Biochemist: The target is pseudouridine synthase from Gammaproteobacteria: MSDVRYPALLRALQELKQQMQQQDLWSQVAPSEKALASTQPFCVDTLEFEQWLQFVMVPTFMRMMEQNLALPNQCDISPMAQHMWQQRYDTVQQQIKRIDTLISSGS

The starting antibody Fv, numbered sequentially along each chain, is: VH: EVQLVQSGGGLVKPGGSLRLSCAASGITVSNYSMSWVRQAPGKGLEWVSVISEEGVRLYADSVKGRFTISRDNSKNTLYLQMNSLRAEDTAVYYCARDYRDPNSNLYLDYWGQGTLVTVSS VL: DIQMTQSPSSLSASVGDRVTITCRASQSIGSYLNWYQQKPGKAPKLLIYAASSLQSGVPSRFSGSGSETEFTLTISSLHPDDFATYYCQQDLDYSPGTFGQGTKVEIK

The two are predicted to dock like this:
Amino acid sequence: MSDVRYPALLRALQELKQQMQQQDLWSQVAPSEKALASTQPFCVDTLEFEQWLQFVMVPTFMRMMEQNLALPNQCDISPMAQHMWQQRYDTVQQQIKRIDTLISSGS
Amino acid sequence: EVQLVQSGGGLVKPGGSLRLSCAASGITVSNYSMSWVRQAPGKGLEWVSVISEEGVRLYADSVKGRFTISRDNSKNTLYLQMNSLRAEDTAVYYCARDYRDPNSNLYLDYWGQGTLVTVSS
Amino acid sequence: DIQMTQSPSSLSASVGDRVTITCRASQSIGSYLNWYQQKPGKAPKLLIYAASSLQSGVPSRFSGSGSETEFTLTISSLHPDDFATYYCQQDLDYSPGTFGQGTKVEIK
């Protein structure tokens, strides 16, 4: 049974990627496997926030949907985006808020 | 020049199976989201399924568990496997490219010619 | 699910008439709205994307407007080639209610 949030989440992740690309936040070079293996929230010790979005958050949700897995019921990325970026990258922050709301509305 | 050439339709009894094919030229199907849209005789358009460039597959509730979208990148071909067919699945089935533009708008810009599927006793 | 309601379901018009077709969304979809034309026995053809952007090769007599929940397709001066069925489509998410029910434009 697929999660009913999949249609909106797929579109939100696609738009987040697009907005990040337009703002030069989407890299062609992946972090090391060691950096990606961080156990800290948002990989704050090894990754920039935009790297965590691109190489951890987005791929994690995409894999969950591809594998028809249950999505989480809580997601609160927006405070980190506001902390790191303040008022910058508004269109990217709008998609992060959309994703938070979508995921947190489920049970 | 982009072309989507469809095949695989026909007449089938309820509970039967069919596989629709959509062979592409001028584009690489794995680089895009690709959709199936159907139209029952005399009715409007109904979205059926999509496979995204990331490999995520989504289905309308009316076909979940019965239909499977897939692609074969070596043949540049999109498929729709339809199992447990019902009379209400009778329609012309279109494949289409779901193009995402630089501003994240999504639209069906290239369409196949359509394939009739008839489910009747 | 987002529901798209299209009106009218059909209309009769003469060559040269101004024709307006309306599409309403059950919730705000921003400008994520497309318009398609379909002639009998043929696949749909994209006319308008992003509510108001004209697809390449589409005549300038076609225009789109609106945002959020209410959208309009306008044909400023109807041509014989424009007698067809028109569909709106939201692209905010993938859902069964993606398309409107259609508007058939017939010769008067």

Structural biologist: Every structure and outcome here is computed, and none rests on measured binding.

Biochemist: What does heavy S52P/N103Q do in the first round?

Structural biologist: The modelled interaction gets much weaker, with no reliable pose. Originally, heavy Ser52 in CDR-H2 rests against target Leu10, while heavy Asn103 in CDR-H3 grazes target Gln18 and Gln22. Proline may distort the loop, but the substitutions aren't tested separately. The starting design remains our template.

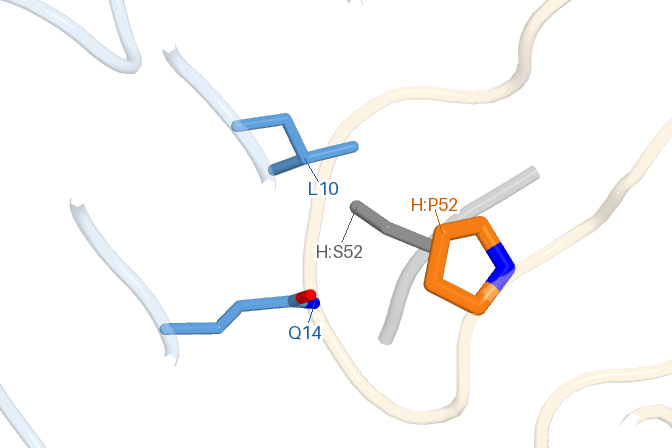
Heavy S52P near target Leu10 and Gln14, with the old side chain gray, the new one orange and target residues blue. Here and below, any dashes link polar atoms that lie close in one sampled model; some don't hold up in repeat predictions, and the text doesn't count them.

Biochemist: And heavy L106D/light D91Y?

Structural biologist: The modelled interaction is about unchanged, so neither is kept. The CDR3 loops trade roles at target Arg11: heavy 106 goes from packing to a salt bridge, and light 91 does the reverse, keeping its backbone hydrogen bond. The exchanges may cancel.

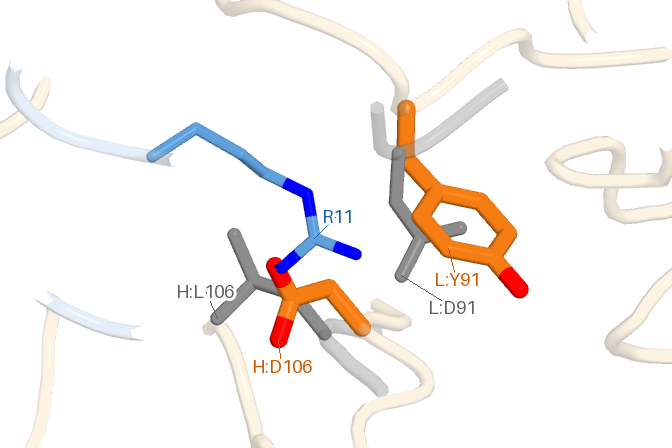
Heavy L106D/light D91Y around target Arg11.

Biochemist: What about heavy G55P/light Y32F?

Structural biologist: Again the modelled interaction holds level, and the template stays. Without its hydroxyl, light 32 in CDR-L1 loses a hydrogen bond to target Glu15. Heavy 55 still only brushes target Glu66, but heavy Arg57 gains a salt bridge and backbone hydrogen bond there, perhaps compensating.

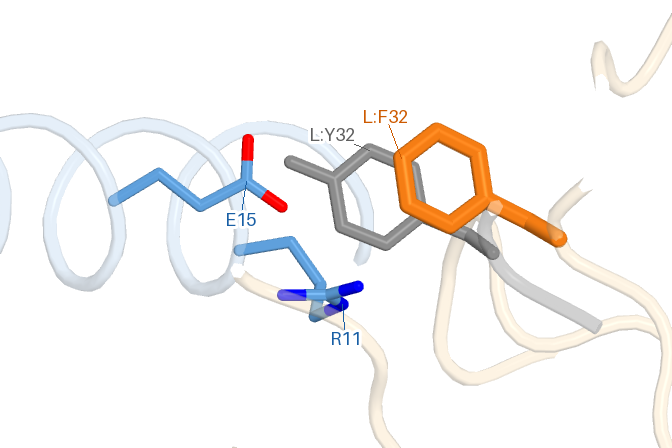
Light Y32F with target Arg11 and Glu15.

Biochemist: How does heavy S52Q/G55L fare?

Structural biologist: It greatly weakens the modelled interaction, leaving no dependable pose. Both CDR-H2 side chains grow, which could crowd the approach to target Leu10 and Glu66.

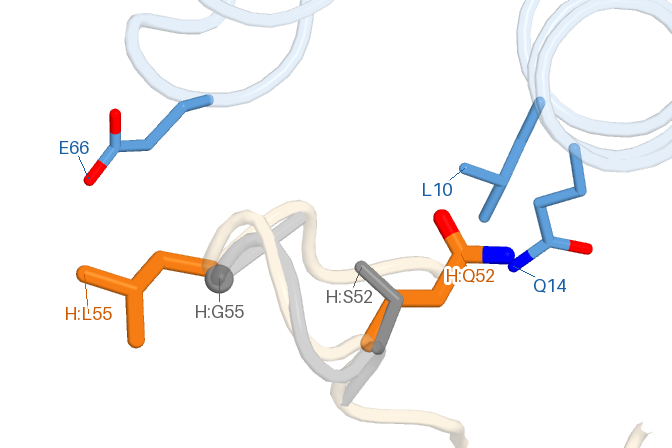
Heavy S52Q/G55L laid onto the template's pose, with target Leu10, Gln14 and Glu66.

Biochemist: Next is heavy L58W/light D91Y.

Structural biologist: The modelled interaction is far weaker, and the pose uncertain. Heavy Leu58 normally nestles against target Tyr6, Pro7 and Leu10, where tryptophan may not fit. Light Asp91 also gives up its salt bridge to target Arg11, this time without a replacement acid at heavy 106.

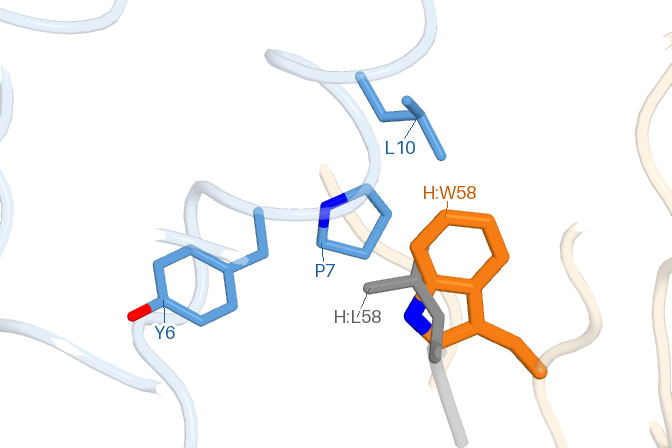
Heavy L58W beside target Tyr6, Pro7 and Leu10.

Biochemist: What happens with light D93G/Y94R?

Structural biologist: There's no real change in the modelled interaction, and we keep the template. In CDR-L3, Asp93 lay against target Pro7 and Ala8, and Tyr94 against target Leu10 and Arg11. Their replacements hardly reach the target, suggesting this packing is dispensable, though heavy Ser104 does gain a hydrogen bond to target Gln18.

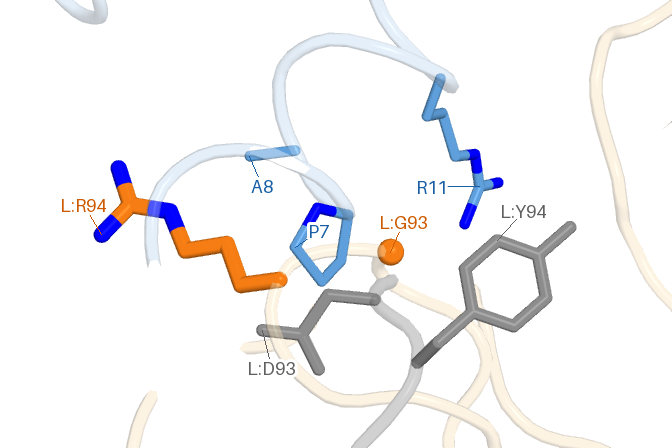
Light D93G/Y94R near target Pro7, Ala8 and Arg11, with the old binder laid onto the new pose.

Biochemist: And heavy S52F/light Y94Q?

Structural biologist: The modelled interaction weakens sharply, without a credible pose. Since light Tyr94 was just replaced at little cost, I suspect the phenylalanine, a large ring where heavy Ser52 meets target Leu10.

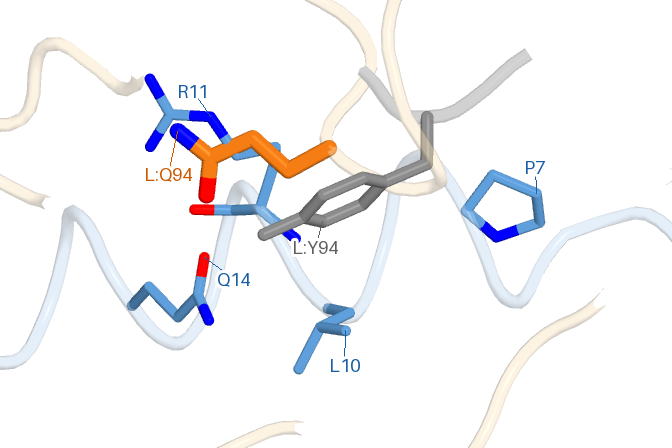
Light Y94Q laid onto the template's pose, with target Pro7, Leu10, Arg11 and Gln14.

Biochemist: What does heavy S52Y/N105S give?

Structural biologist: A much weaker modelled interaction, with no settled pose. Heavy Asn105 only skims target Arg11, so bulk at heavy 52 again seems the likelier cause.

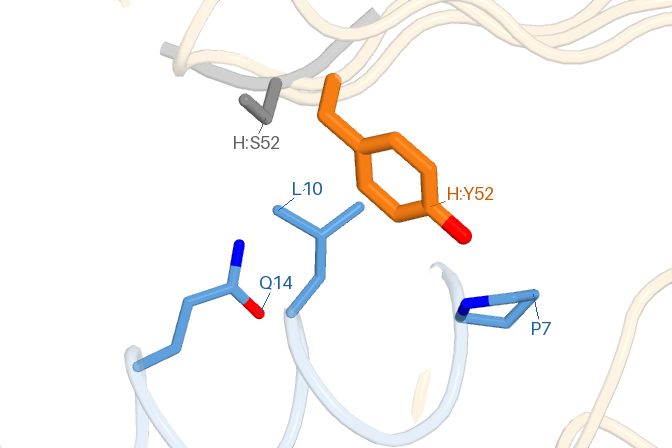
Heavy S52Y with target Pro7, Leu10 and Gln14.

Biochemist: How about heavy R100L/N103S?

Structural biologist: The modelled interaction gets stronger, and this becomes the template. Heavy Arg100 lay against target Gln14 but brought positive charge near target Lys17. Leucine removes that charge and fits against both Gln14 and Gln18. Heavy 103 stays peripheral, so relieved repulsion and better packing are plausible explanations, although the substitutions come together.

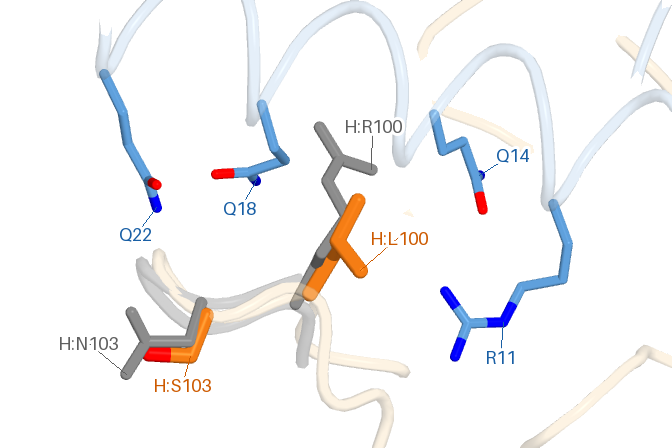
Heavy R100L/N103S with target Arg11, Gln14, Gln18 and Gln22.

Biochemist: On that template, what does heavy V56L/S104Y do?

Structural biologist: It makes the modelled interaction far weaker, and no clear pose emerges. Heavy Val56 sits in the target's hydrophobic patch of Leu10, Met62 and Met65. Heavy Ser104 lies against target Glu15, with a backbone hydrogen bond to Arg11. Either site may lack room for more bulk.

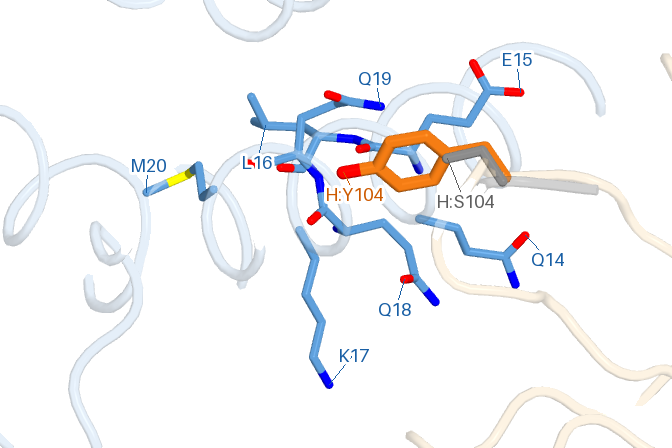
Heavy S104Y laid onto the template's pose, with the target stretch from Gln14 to Met20.

Biochemist: And heavy S52R/P102S?

Structural biologist: The modelled interaction is much weaker, with the binder's placement unresolved. Arginine is another large replacement beside target Leu10. Losing heavy Pro102 could also loosen the backbone that hydrogen-bonds to target Gln22.

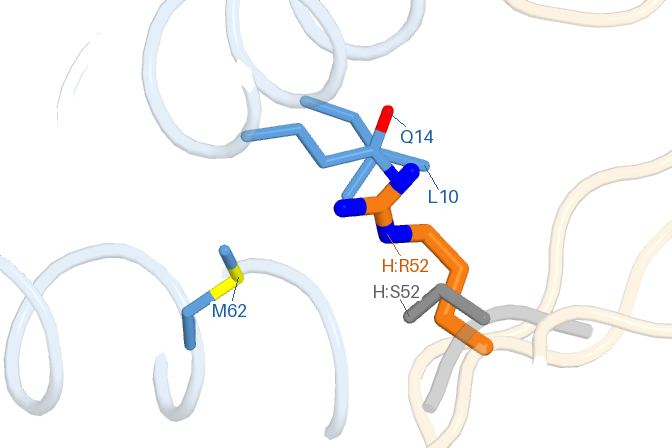
Heavy S52R laid onto the template's pose, with target Leu10, Gln14 and Met62.

Biochemist: What comes of heavy R57F/S104F?

Structural biologist: The modelled interaction becomes far weaker and yields no trustworthy pose. Heavy Arg57 makes only glancing contact with target Glu66. Heavy 104 again receives a ring where serine sits close to target Glu15, so crowding is my guess.

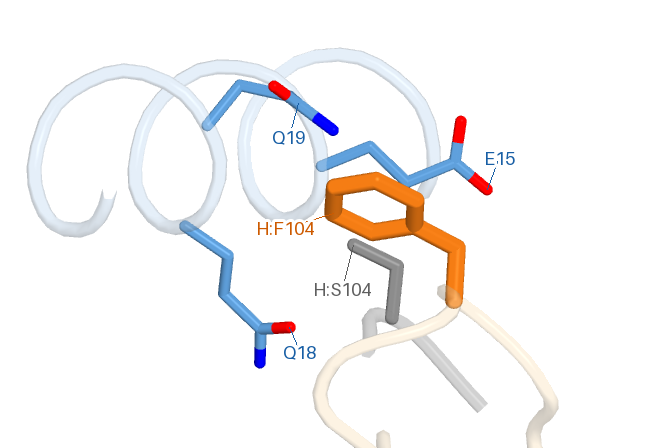
Heavy S104F among target Glu15, Gln18 and Gln19.

Biochemist: Then heavy E54Y/V56I?

Structural biologist: It weakens the modelled interaction greatly. Yet heavy 54 still meets target Met62, and heavy 56 keeps target Leu10, Met62 and Met65 while adding Glu66. The contacts don't explain the loss.

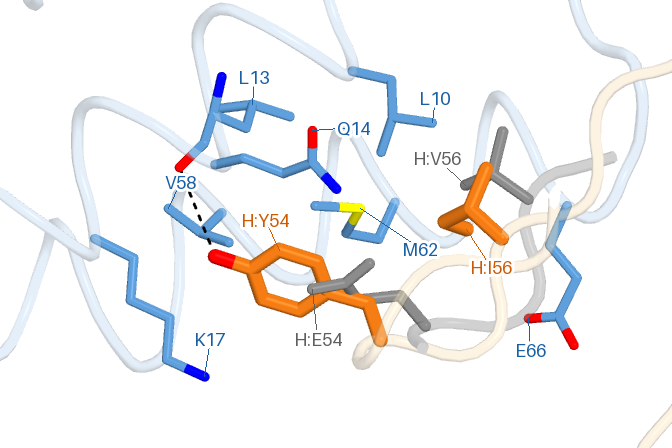
Heavy E54Y/V56I with target residues including Leu10, Lys17, Met62 and Glu66.

Biochemist: What about light L92Y/Y94I?

Structural biologist: This strengthens the modelled interaction, so both are carried forward. In the outgoing template, light Tyr94 touches target Leu10 and hydrogen-bonds to Gln14; isoleucine makes no consistent contact. Light 92 still just grazes target Arg11, and heavy Ser33 loses its hydrogen bond to Gln14. Nothing in these contacts accounts for the gain.

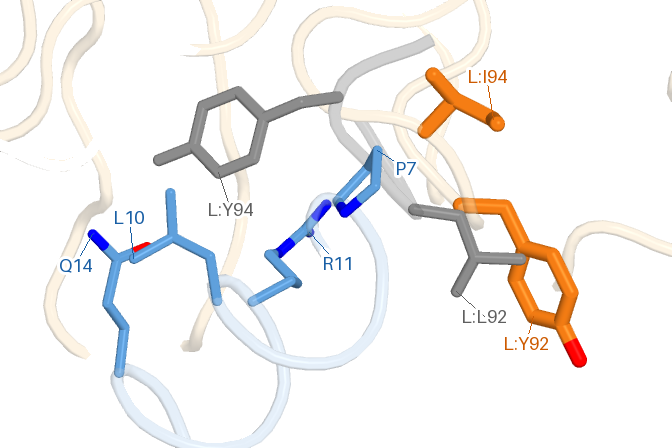
Light L92Y/Y94I with target Pro7, Leu10, Arg11 and Gln14.

Biochemist: And heavy L100Y/light D91Y?

Structural biologist: The modelled interaction gets much weaker, with no convincing pose. Tyrosine may be too big for heavy Leu100's place against target Gln14 and Gln18, and light Asp91's salt bridge to target Arg11 is again removed without a substitute.

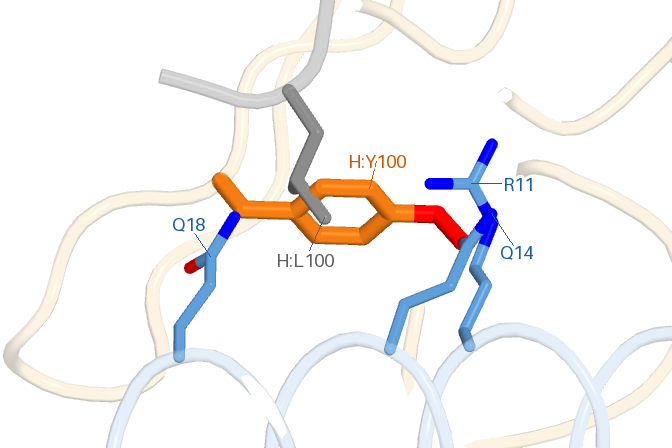
Heavy L100Y near target Arg11, Gln14 and Gln18.

Biochemist: How does heavy S33D/light Y92R turn out?

Structural biologist: The modelled interaction grows stronger, giving a new template. In CDR-H1, heavy 33 goes from brushing target Gln14 to hydrogen-bonding with it, and heavy Glu54 now bonds to Gln14 too. Carboxylates are good acceptors for a glutamine amide. Light 92 remains marginal at target Arg11, so the bonds are the likelier reason, though neither substitution is isolated.

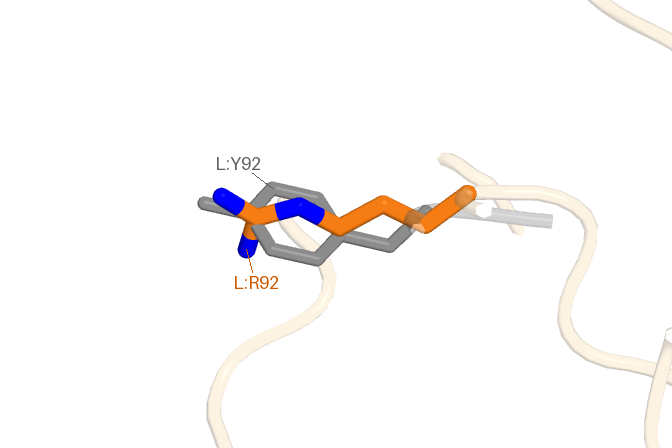
Light Y92R, with no target residue close enough to be drawn.

Biochemist: What does heavy L100T/L106S do?

Structural biologist: It leaves the modelled interaction far weaker, and is dropped. Heavy Thr100 loses the packing against target Gln14 and scarcely reaches Gln18. Heavy Ser106 swaps packing against target Arg11 for a hydrogen bond. Heavy Val56 and Leu58 gain contact with target Met62 and Leu10, respectively, but apparently not enough to offset the shorter CDR-H3 side chains.

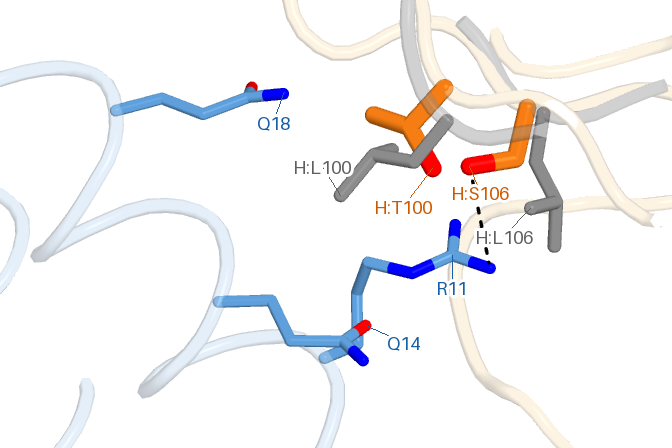
Heavy L100T/L106S with target Arg11, Gln14 and Gln18.

Biochemist: Which design is best overall?

Structural biologist: The one carrying heavy S33D/R100L/N103S and light L92R/Y94I. Its modelled interaction is much stronger than the starting design's, with a confidently predicted interface: VH: EVQLVQSGGGLVKPGGSLRLSCAASGITVSNYDMSWVRQAPGKGLEWVSVISEEGVRLYADSVKGRFTISRDNSKNTLYLQMNSLRAEDTAVYYCARDYLDPSSNLYLDYWGQGTLVTVSS VL: DIQMTQSPSSLSASVGDRVTITCRASQSIGSYLNWYQQKPGKAPKLLIYAASSLQSGVPSRFSGSGSETEFTLTISSLHPDDFATYYCQQDRDISPGTFGQGTKVEIK

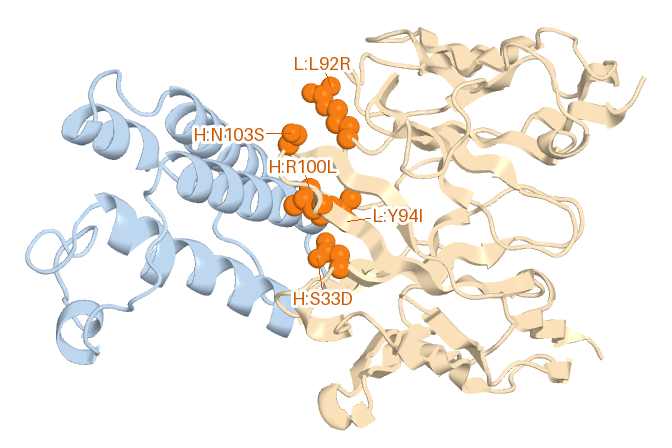
The whole final complex, with the target pale blue, the binder pale orange and side chains that differ from the start as orange spheres.

Biochemist: So what does this target want from a binder?

Structural biologist: The predictions favor a close fit to its helices, carried by the heavy chain. In CDR-H2, they favor small Ser52 against target Leu10, Val56 against Leu10 and Met65, and Leu58 against Tyr6 and Pro7. Target Gln14 suits hydrogen-bond acceptors, here heavy Asp33 and Glu54.

In CDR-H3, they favor an uncharged, medium-sized leucine at 100 against target Gln14 and Gln18, and Leu106 against target Arg11. The backbones of heavy Asp101 and Pro102 hydrogen-bond to target Gln18 and Gln22, respectively, while small, polar heavy Ser104 fits by target Glu15 and bonds to Gln18. Light 92 to 94 tolerate more variety.

Avoid positive charge near target Lys17, proline or bulk at heavy 52, larger side chains at heavy 56 and 58, rings at heavy 100 and 104, shortening both CDR-H3 leucines, and removing light Asp91 without another acid near target Arg11. Each of these cautions is an inference from paired substitutions.